Client: The target is a GntR family transcriptional regulator from Clostridia: MLLRIEFESDIPIYMQIKNQIIEGIALGMLKEGDELPSIRQLASDFGINLHTVKKAYDILKDEGFLNVHRRKGYVVTKNATADDNFIESLKKEIHPILANAYCRGMTQDEILRICKEILEQFKNKV

The starting minibinder is: MERELRILNRIKRRLDRAVDIVLALVEEFERAGAPPEALQELDRIENRLERALHRVAEAKRAVRAQ

This is the structural model for those sequences.
């Protein structure tokens, strides 16, 4: 698994790991049933703290992207859902982004076109 | 095995402990409702400590390749 950790970023390392695993799933590079590296192996490979990796993996498990298998460790799963709480949180996070785009003169069609282009990258539609 | 590897391992252990402390502080600050700016600074500290860990890992690889 290839991660690109930016140590000078304001984004916490565990969040970078979490986001990149979710992106890998969306792009079809990680598939349901795929085994992730052990926490120890990933920490060793990237020279980062073991508990930082564990925090990322446990959040992904709690959100339904990973499951824990006794012999296989952390395994990709498709149990994450878009419930009402997730949808409301998503709206709240997108709101300032859309306000910025609106103030810069972007039309609804231009914004929707960008969203469609990003979504076309994801493997679940192919 | 060389004195350099022993020194690098000592540094690694101390950096690991510092990261663990920062992670615990973030949890405490979140529970206490600390302002976002305080959480951001702790995240920056954690990221810089992780960078140092990464550099130690690279140095260990360089020593072992000799």
């Amino acid at each position: 698994m290839l991660l690109r950790i930016e140590f000078e970023s304001d984004i916490p390392i565990y969040m970078q790991i979490k986001n990149q695993i979710i992106e890998g799933i969306a792009l079809g590079m990680l598939k349901e049933g795929d085994e992730l590296p052990s926490i120890r192996q990933l920490a060793s490979d990237f020279g980062i703290n073991l508990h930082t990796v564990k925090k990322a993996y446990d959040i992904l498990k709690d959100e339904g992207f990973l499951n824990v298998h006794r012999r296989k460790g952390y395994v990709v799963t498709k149990n994450a859902t878009a419930d009402d709480n997730f949808i409301e949180s998503l709206k709240k996070e997108i709101h300032p982004i859309l306000a910025n785009a609106y103030c810069r003169g972007m039309t609804q069609d231009e914004i929707l076109r960008i969203c469609k282009e990003i979504l076309e990258q994801f493997k679940n539609k192919v | 095995m060389e004195r350099e590897l022993r020194i690098l391992n000592r540094i690694k252990r101390r950096l690991d402990r510092a990261v663990d402390i920062v992670l615990a502080l973030v949890e405490e600050f979140e529970r206490a409702g600390a302002p976002p700016e305080a959480l951001q600074e702790l995240d920056r500290i954690e990221n810089r400590l992780e960078r140092a860990l990464h550099r130690v890992a690279e140095a260990k690889r360089a020593v072992r390749a000799q």

Consultant: All structures and binding outcomes here are predictions, with no measurements behind them.

Client: The binder's L53, in helix 2, rests against target N49. Does L53→M improve binding, or is it a liability?

Consultant: It's a predicted liability. No reliable pose emerges, so the cause is unclear; flexible methionine may fit less snugly.

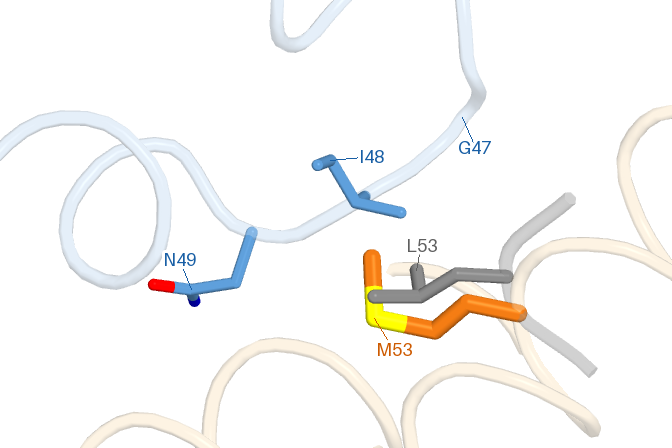
L53→M near target G47, I48 and N49, with the old side chain gray, the new orange and target residues blue. Throughout, dashed lines are the polar contacts of just the one model drawn; the text counts only contacts that most of the models share.

Client: D20 in helix 1 hydrogen-bonds to target N49 and H51, and N47 in helix 2 to the target backbone at S9, I11 and I13. Is binding lower or higher after D20→Q/N47→Y?

Consultant: Much lower, by prediction, with no dependable pose. Tyrosine may crowd that backbone, but either replacement could be responsible.

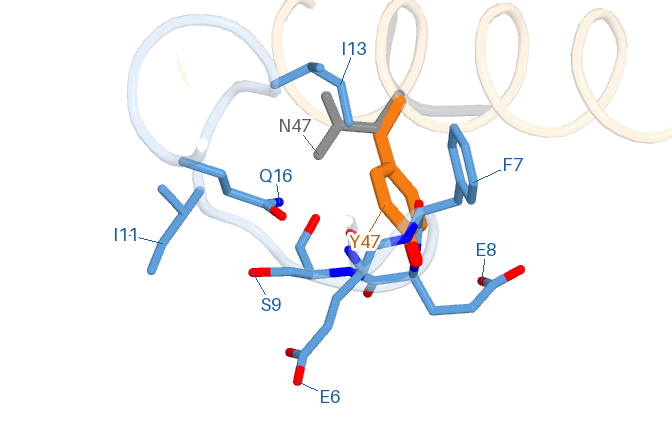
N47→Y, overlaid on the earlier pose, near target S9, I11 and I13.

Client: D43 in helix 2 touches target P12. Would the D43→F variant outcompete the running best?

Consultant: Yes, it's predicted to, and it becomes the running best. F43 contacts target P12 and Y14, whose rings probably suit an aromatic neighbour better than a carboxylate.

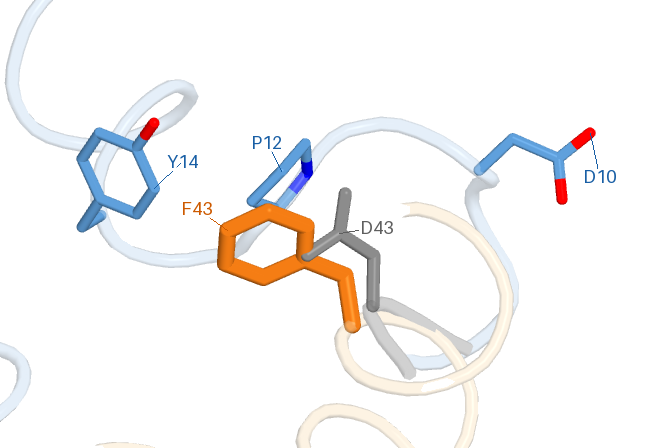
D43→F beside target P12 and Y14.

Client: L23 in helix 1 touches target H51, and F43 target P12 and Y14. E50 in helix 2 lies against target F7, I13, I48 and N49. Would you expect L23→H/F43→E/E50→N to destabilise the complex?

Consultant: Yes, destabilisation is predicted. H23 and E43 reach target K55, but N50 leaves target F7, and binder R44 loses its salt bridge to target D10. The losses may outweigh the gains.

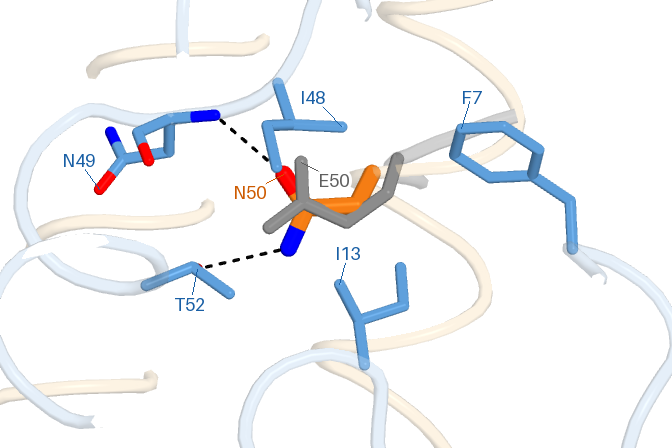
E50→N among target F7, I13, I48, N49 and T52.

Client: In helix 2, Q40 hydrogen-bonds to target D10's backbone, and E46 to target T52. Does Q40→S/E46→K help or hurt?

Consultant: It's predicted to hurt badly. Without a trustworthy pose, disruption of those bonds is only a guess.

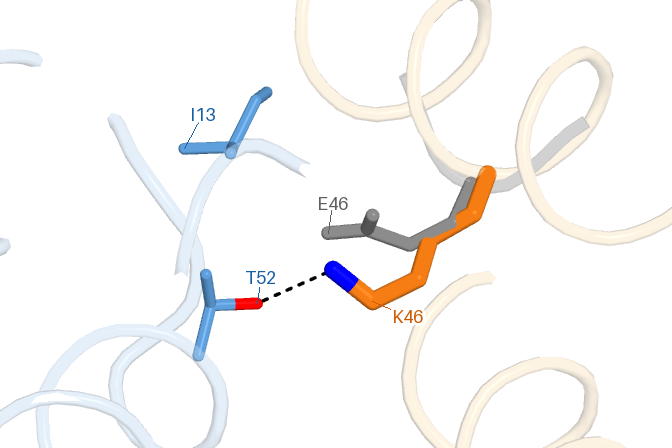
E46→K near target I13 and T52.

Client: V19 in helix 1 touches target N49, Q40 bonds to target D10, and E50 to target T52 and N49's backbone. Is binding lower or higher after V19→L/Q40→N/E50→F?

Consultant: Far lower in the prediction, which finds no convincing placement. Phenylalanine cannot make E50's side-chain hydrogen bonds, which may contribute.

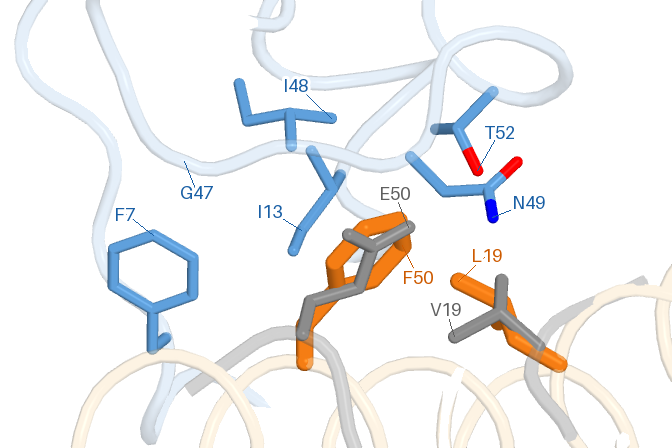
E50→F and V19→L around target N49 and T52.

Client: F43 lies against target P12 and Y14. Would F43→E alone outcompete the running best?

Consultant: No, it's expected to lose. E43 keeps target P12 but not Y14, again suggesting that this patch prefers a nonpolar ring to an acid.

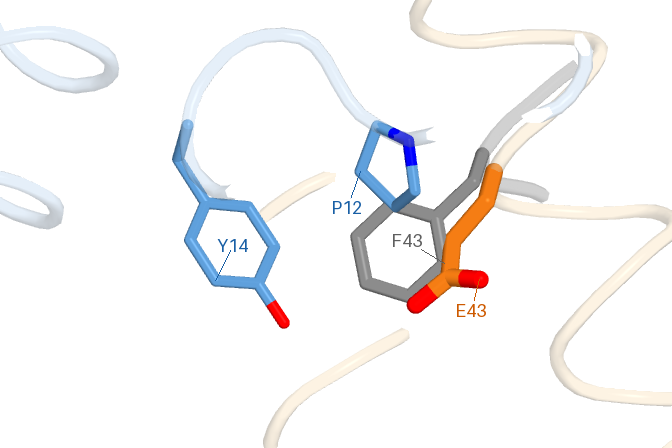
F43→E beside target P12 and Y14.

Client: H54 in helix 2 touches target F7 and bonds to the target backbone at F46 and G47. Would changing it together with F43, as F43→Y/H54→W, destabilise the complex?

Consultant: Yes, the modelled complex is less stable. Y43 keeps its packing and bonds to target K55, but W54 loses the bond to target F46. That loss may matter, though neither replacement is isolated.

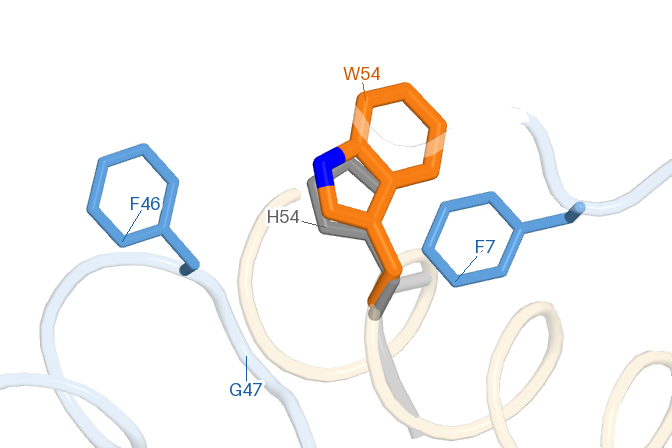
H54→W near target F7, F46 and G47.

Client: E46 and E50 both hydrogen-bond to target T52. Is E46→H/E50→N an improvement or a liability?

Consultant: A large predicted liability. There is no reliable pose to explain why.

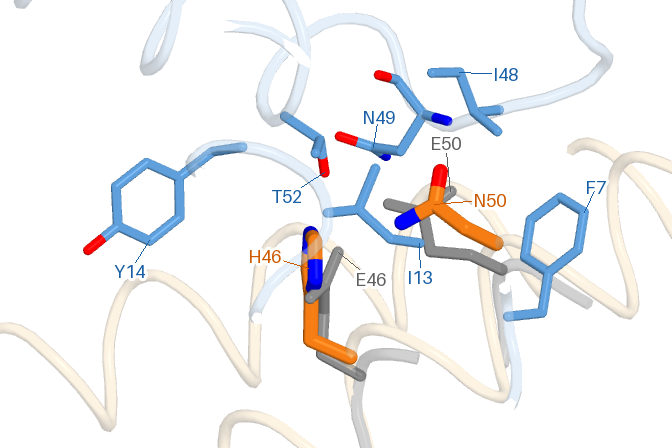
E46→H/E50→N, overlaid on the earlier pose, near target I13, Y14 and T52.

Client: D16 in helix 1 and E50 both bond to target N49, while R44 in helix 2 pairs with target D10. Does binding fall or rise after D16→E/R44→E/E50→S?

Consultant: Computed binding falls steeply, and the placement is uncertain. E44 might repel target D10, and serine may be too short for E50's contacts.

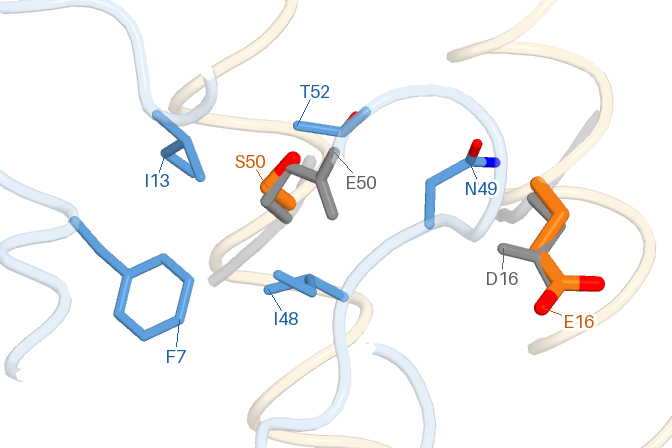
E50→S and D16→E around target I48, N49 and T52.

Client: D16 bonds to target N49 through both backbone and side chain. Would D16→Q outcompete the running best?

Consultant: No, it's predicted to lose. Only the backbone bond survives, suggesting that the shorter aspartate meets target N49 better.

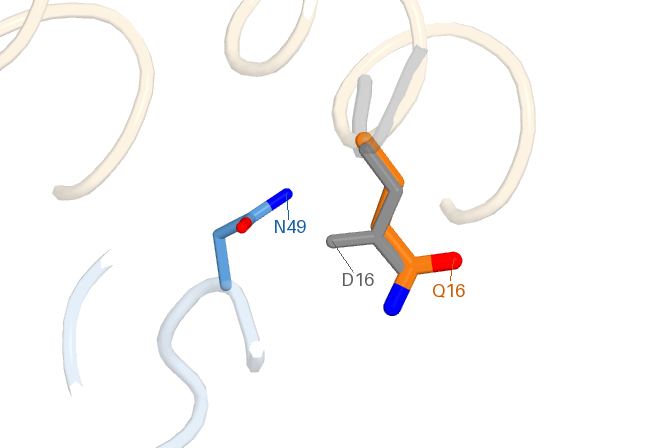
D16→Q beside target N49.

Client: N47 bonds to the target backbone at S9 and I11, and H54 at F46 and G47. Would N47→R/H54→Q destabilise the complex?

Consultant: Yes, that's the prediction. R47 gains a salt bridge to target D10, but the bonds to target I11 and F46 disappear. Charge pairing perhaps cannot replace that backbone fit.

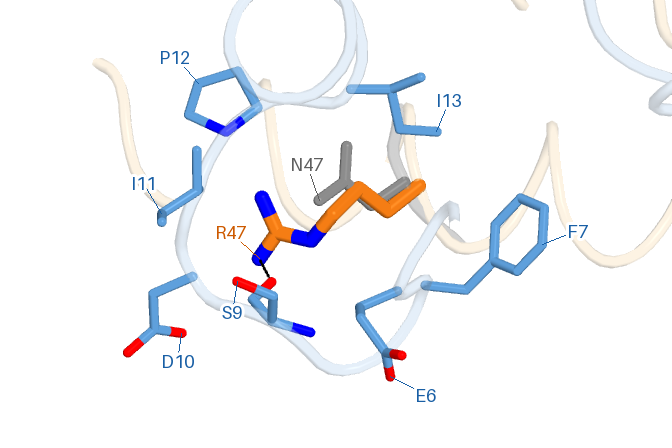
N47→R near target S9, D10 and I11.

Client: V19 touches target N49, and E46 bonds to target T52. Does V19→A/E46→K improve binding or impair it?

Consultant: It impairs modelled binding. Both contacts persist, and binder D16 loses its backbone bond to target N49, but new contacts form with target K55. The contacts offer no clear explanation.

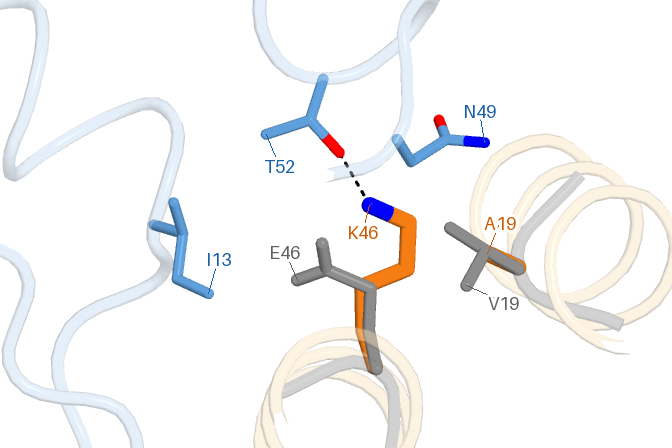
V19→A/E46→K near target I13, N49 and T52.

Client: F43 touches target P12 and Y14, N47 holds the target backbone, and R61 in helix 2 grazes target S44 and D45. Is binding lower or higher after F43→M/N47→D/R61→P?

Consultant: Much lower, as computed. The binder shifts, M43 leaves target P12, and D47 lacks the bonds to target S9 and I11. Aspartate cannot donate to backbone carbonyls and proline may distort the helix, so several causes are plausible.

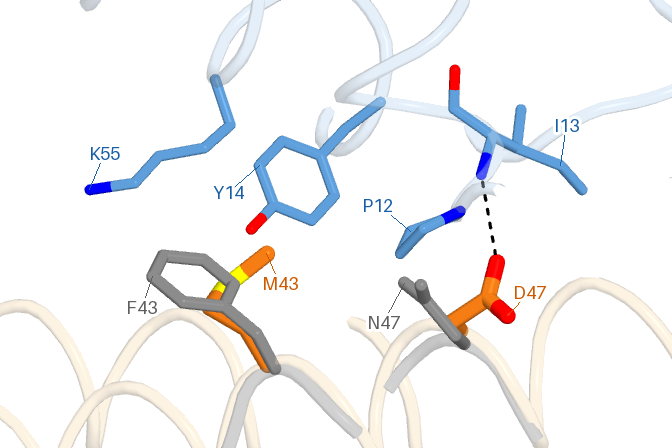
N47→D and F43→M near target P12, I13, Y14 and K55, with the old binder overlaid on the new pose.

Client: D20 bonds to target N49 and H51, while R61 only skims the target. Would D20→L/R61→L outcompete the running best?

Consultant: No, it's expected to fall behind. L20 touches target H51 but makes neither hydrogen bond, the likelier cost; L61 has no lasting contact.

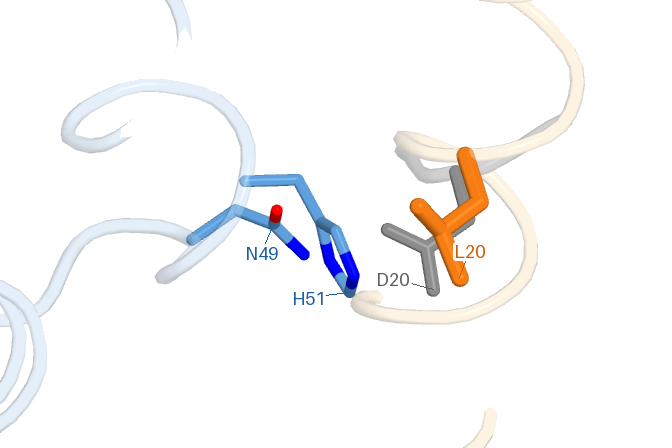
D20→L beside target N49 and H51.

Client: E50 bonds to target N49 and T52; its neighbour R51 touches target F7 and pairs with target E8. Would E50→N/R51→H destabilise the complex?

Consultant: No, it's predicted to be stabilised, and both replacements join F43 in the running best. N50 keeps both bonds, H51 lies against target F7 and E8, and binder N47 regains its bond to target I13. A neutral amide may suit the partly nonpolar site, but N50 also appears in losing variants, so context or H51 may matter.

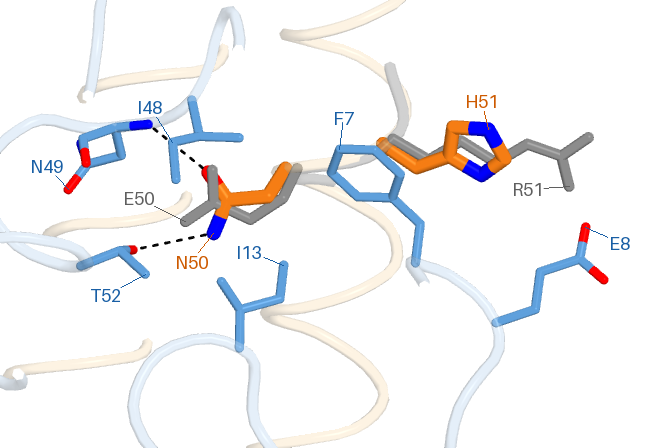
E50→N/R51→H near target F7, E8, N49 and T52.

Client: V26 and E27 in helix 1 have no stable target contact, and E46 bonds to target T52. Is V26→I/E27→D/E46→H an improvement or a liability?

Consultant: A predicted improvement, and all three carry forward. I26 brushes target Y14, D27 forms a salt bridge with target K55, and H46 nestles against target P12, Y14 and T52. Packing and charge pairing may both help. H46 with N50 fares badly in an earlier variant, so the surrounding replacements probably matter.

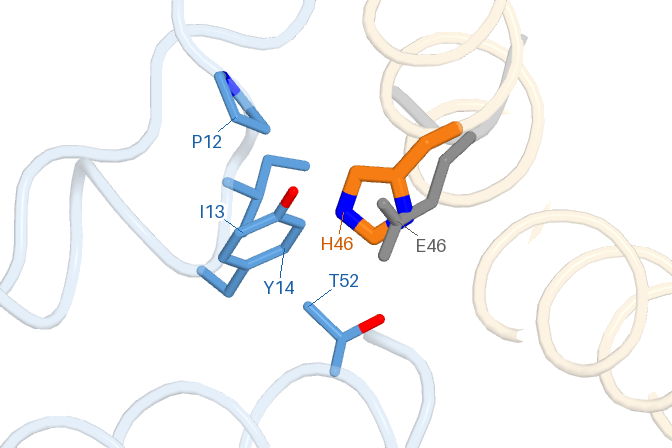
E46→H among target P12, Y14 and T52.

Client: The binder's terminal M1 and helix 1 residue I11 make no lasting target contact, while Q40 bonds to target D10's backbone. Is binding lower or higher after M1→N/I11→A/Q40→R?

Consultant: Higher, by prediction, making this the running best. None of the new residues contacts the target consistently, so the contacts don't explain the gain.

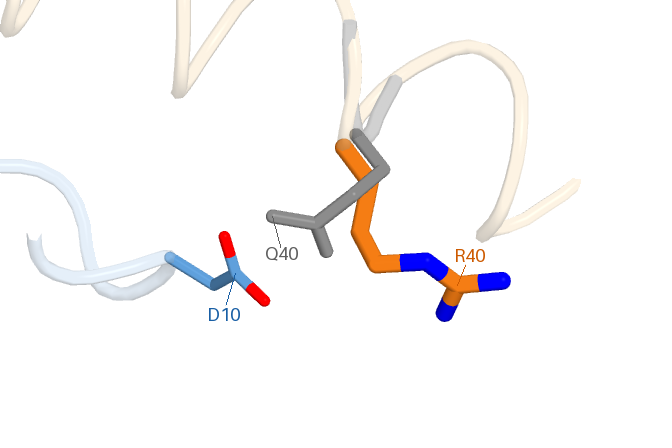
Q40→R near target D10.

Client: Which design is best overall?

Consultant: That variant, predicted to bind far better than the start, with a confidently modelled interface: NERELRILNRAKRRLDRAVDIVLALIDEFERAGAPPEALRELFRIHNRLNHALHRVAEAKRAVRAQ

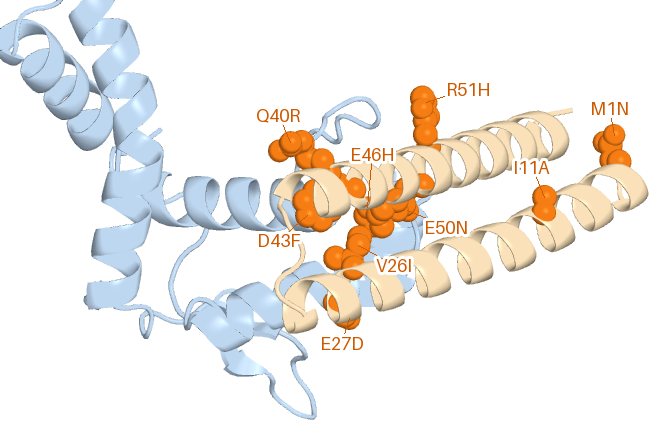
The final complex, with the target pale blue, the binder pale orange and changed side chains as orange spheres.

Client: What does this target want from a binder?

Consultant: The predictions favor compact polar side chains that hydrogen-bond to its backbone: binder N47 for target S9, I11 and I13, N50 for target N49, and H54 for target F46. On helix 1 they favor aspartates, with D16 and D20 meeting target N49, D20 also target H51, and D27 target K55.

Around these, they favor rings: binder F43 on target P12, H46 on target Y14, and H51 on target F7. Only F43 shows its benefit alone; N50, D27 and the new histidines arrive in combinations. Binder V19, L23 and L53 supply nonpolar packing, and R44 pairs with target D10.

The predictions disfavor an acid at binder position 43, glutamine at 16 and methionine at 53. With less certainty, because the replacements come in groups, they also argue against lysine at 46, phenylalanine or serine at 50, proline in helix 2, and replacing D20, N47 or H54.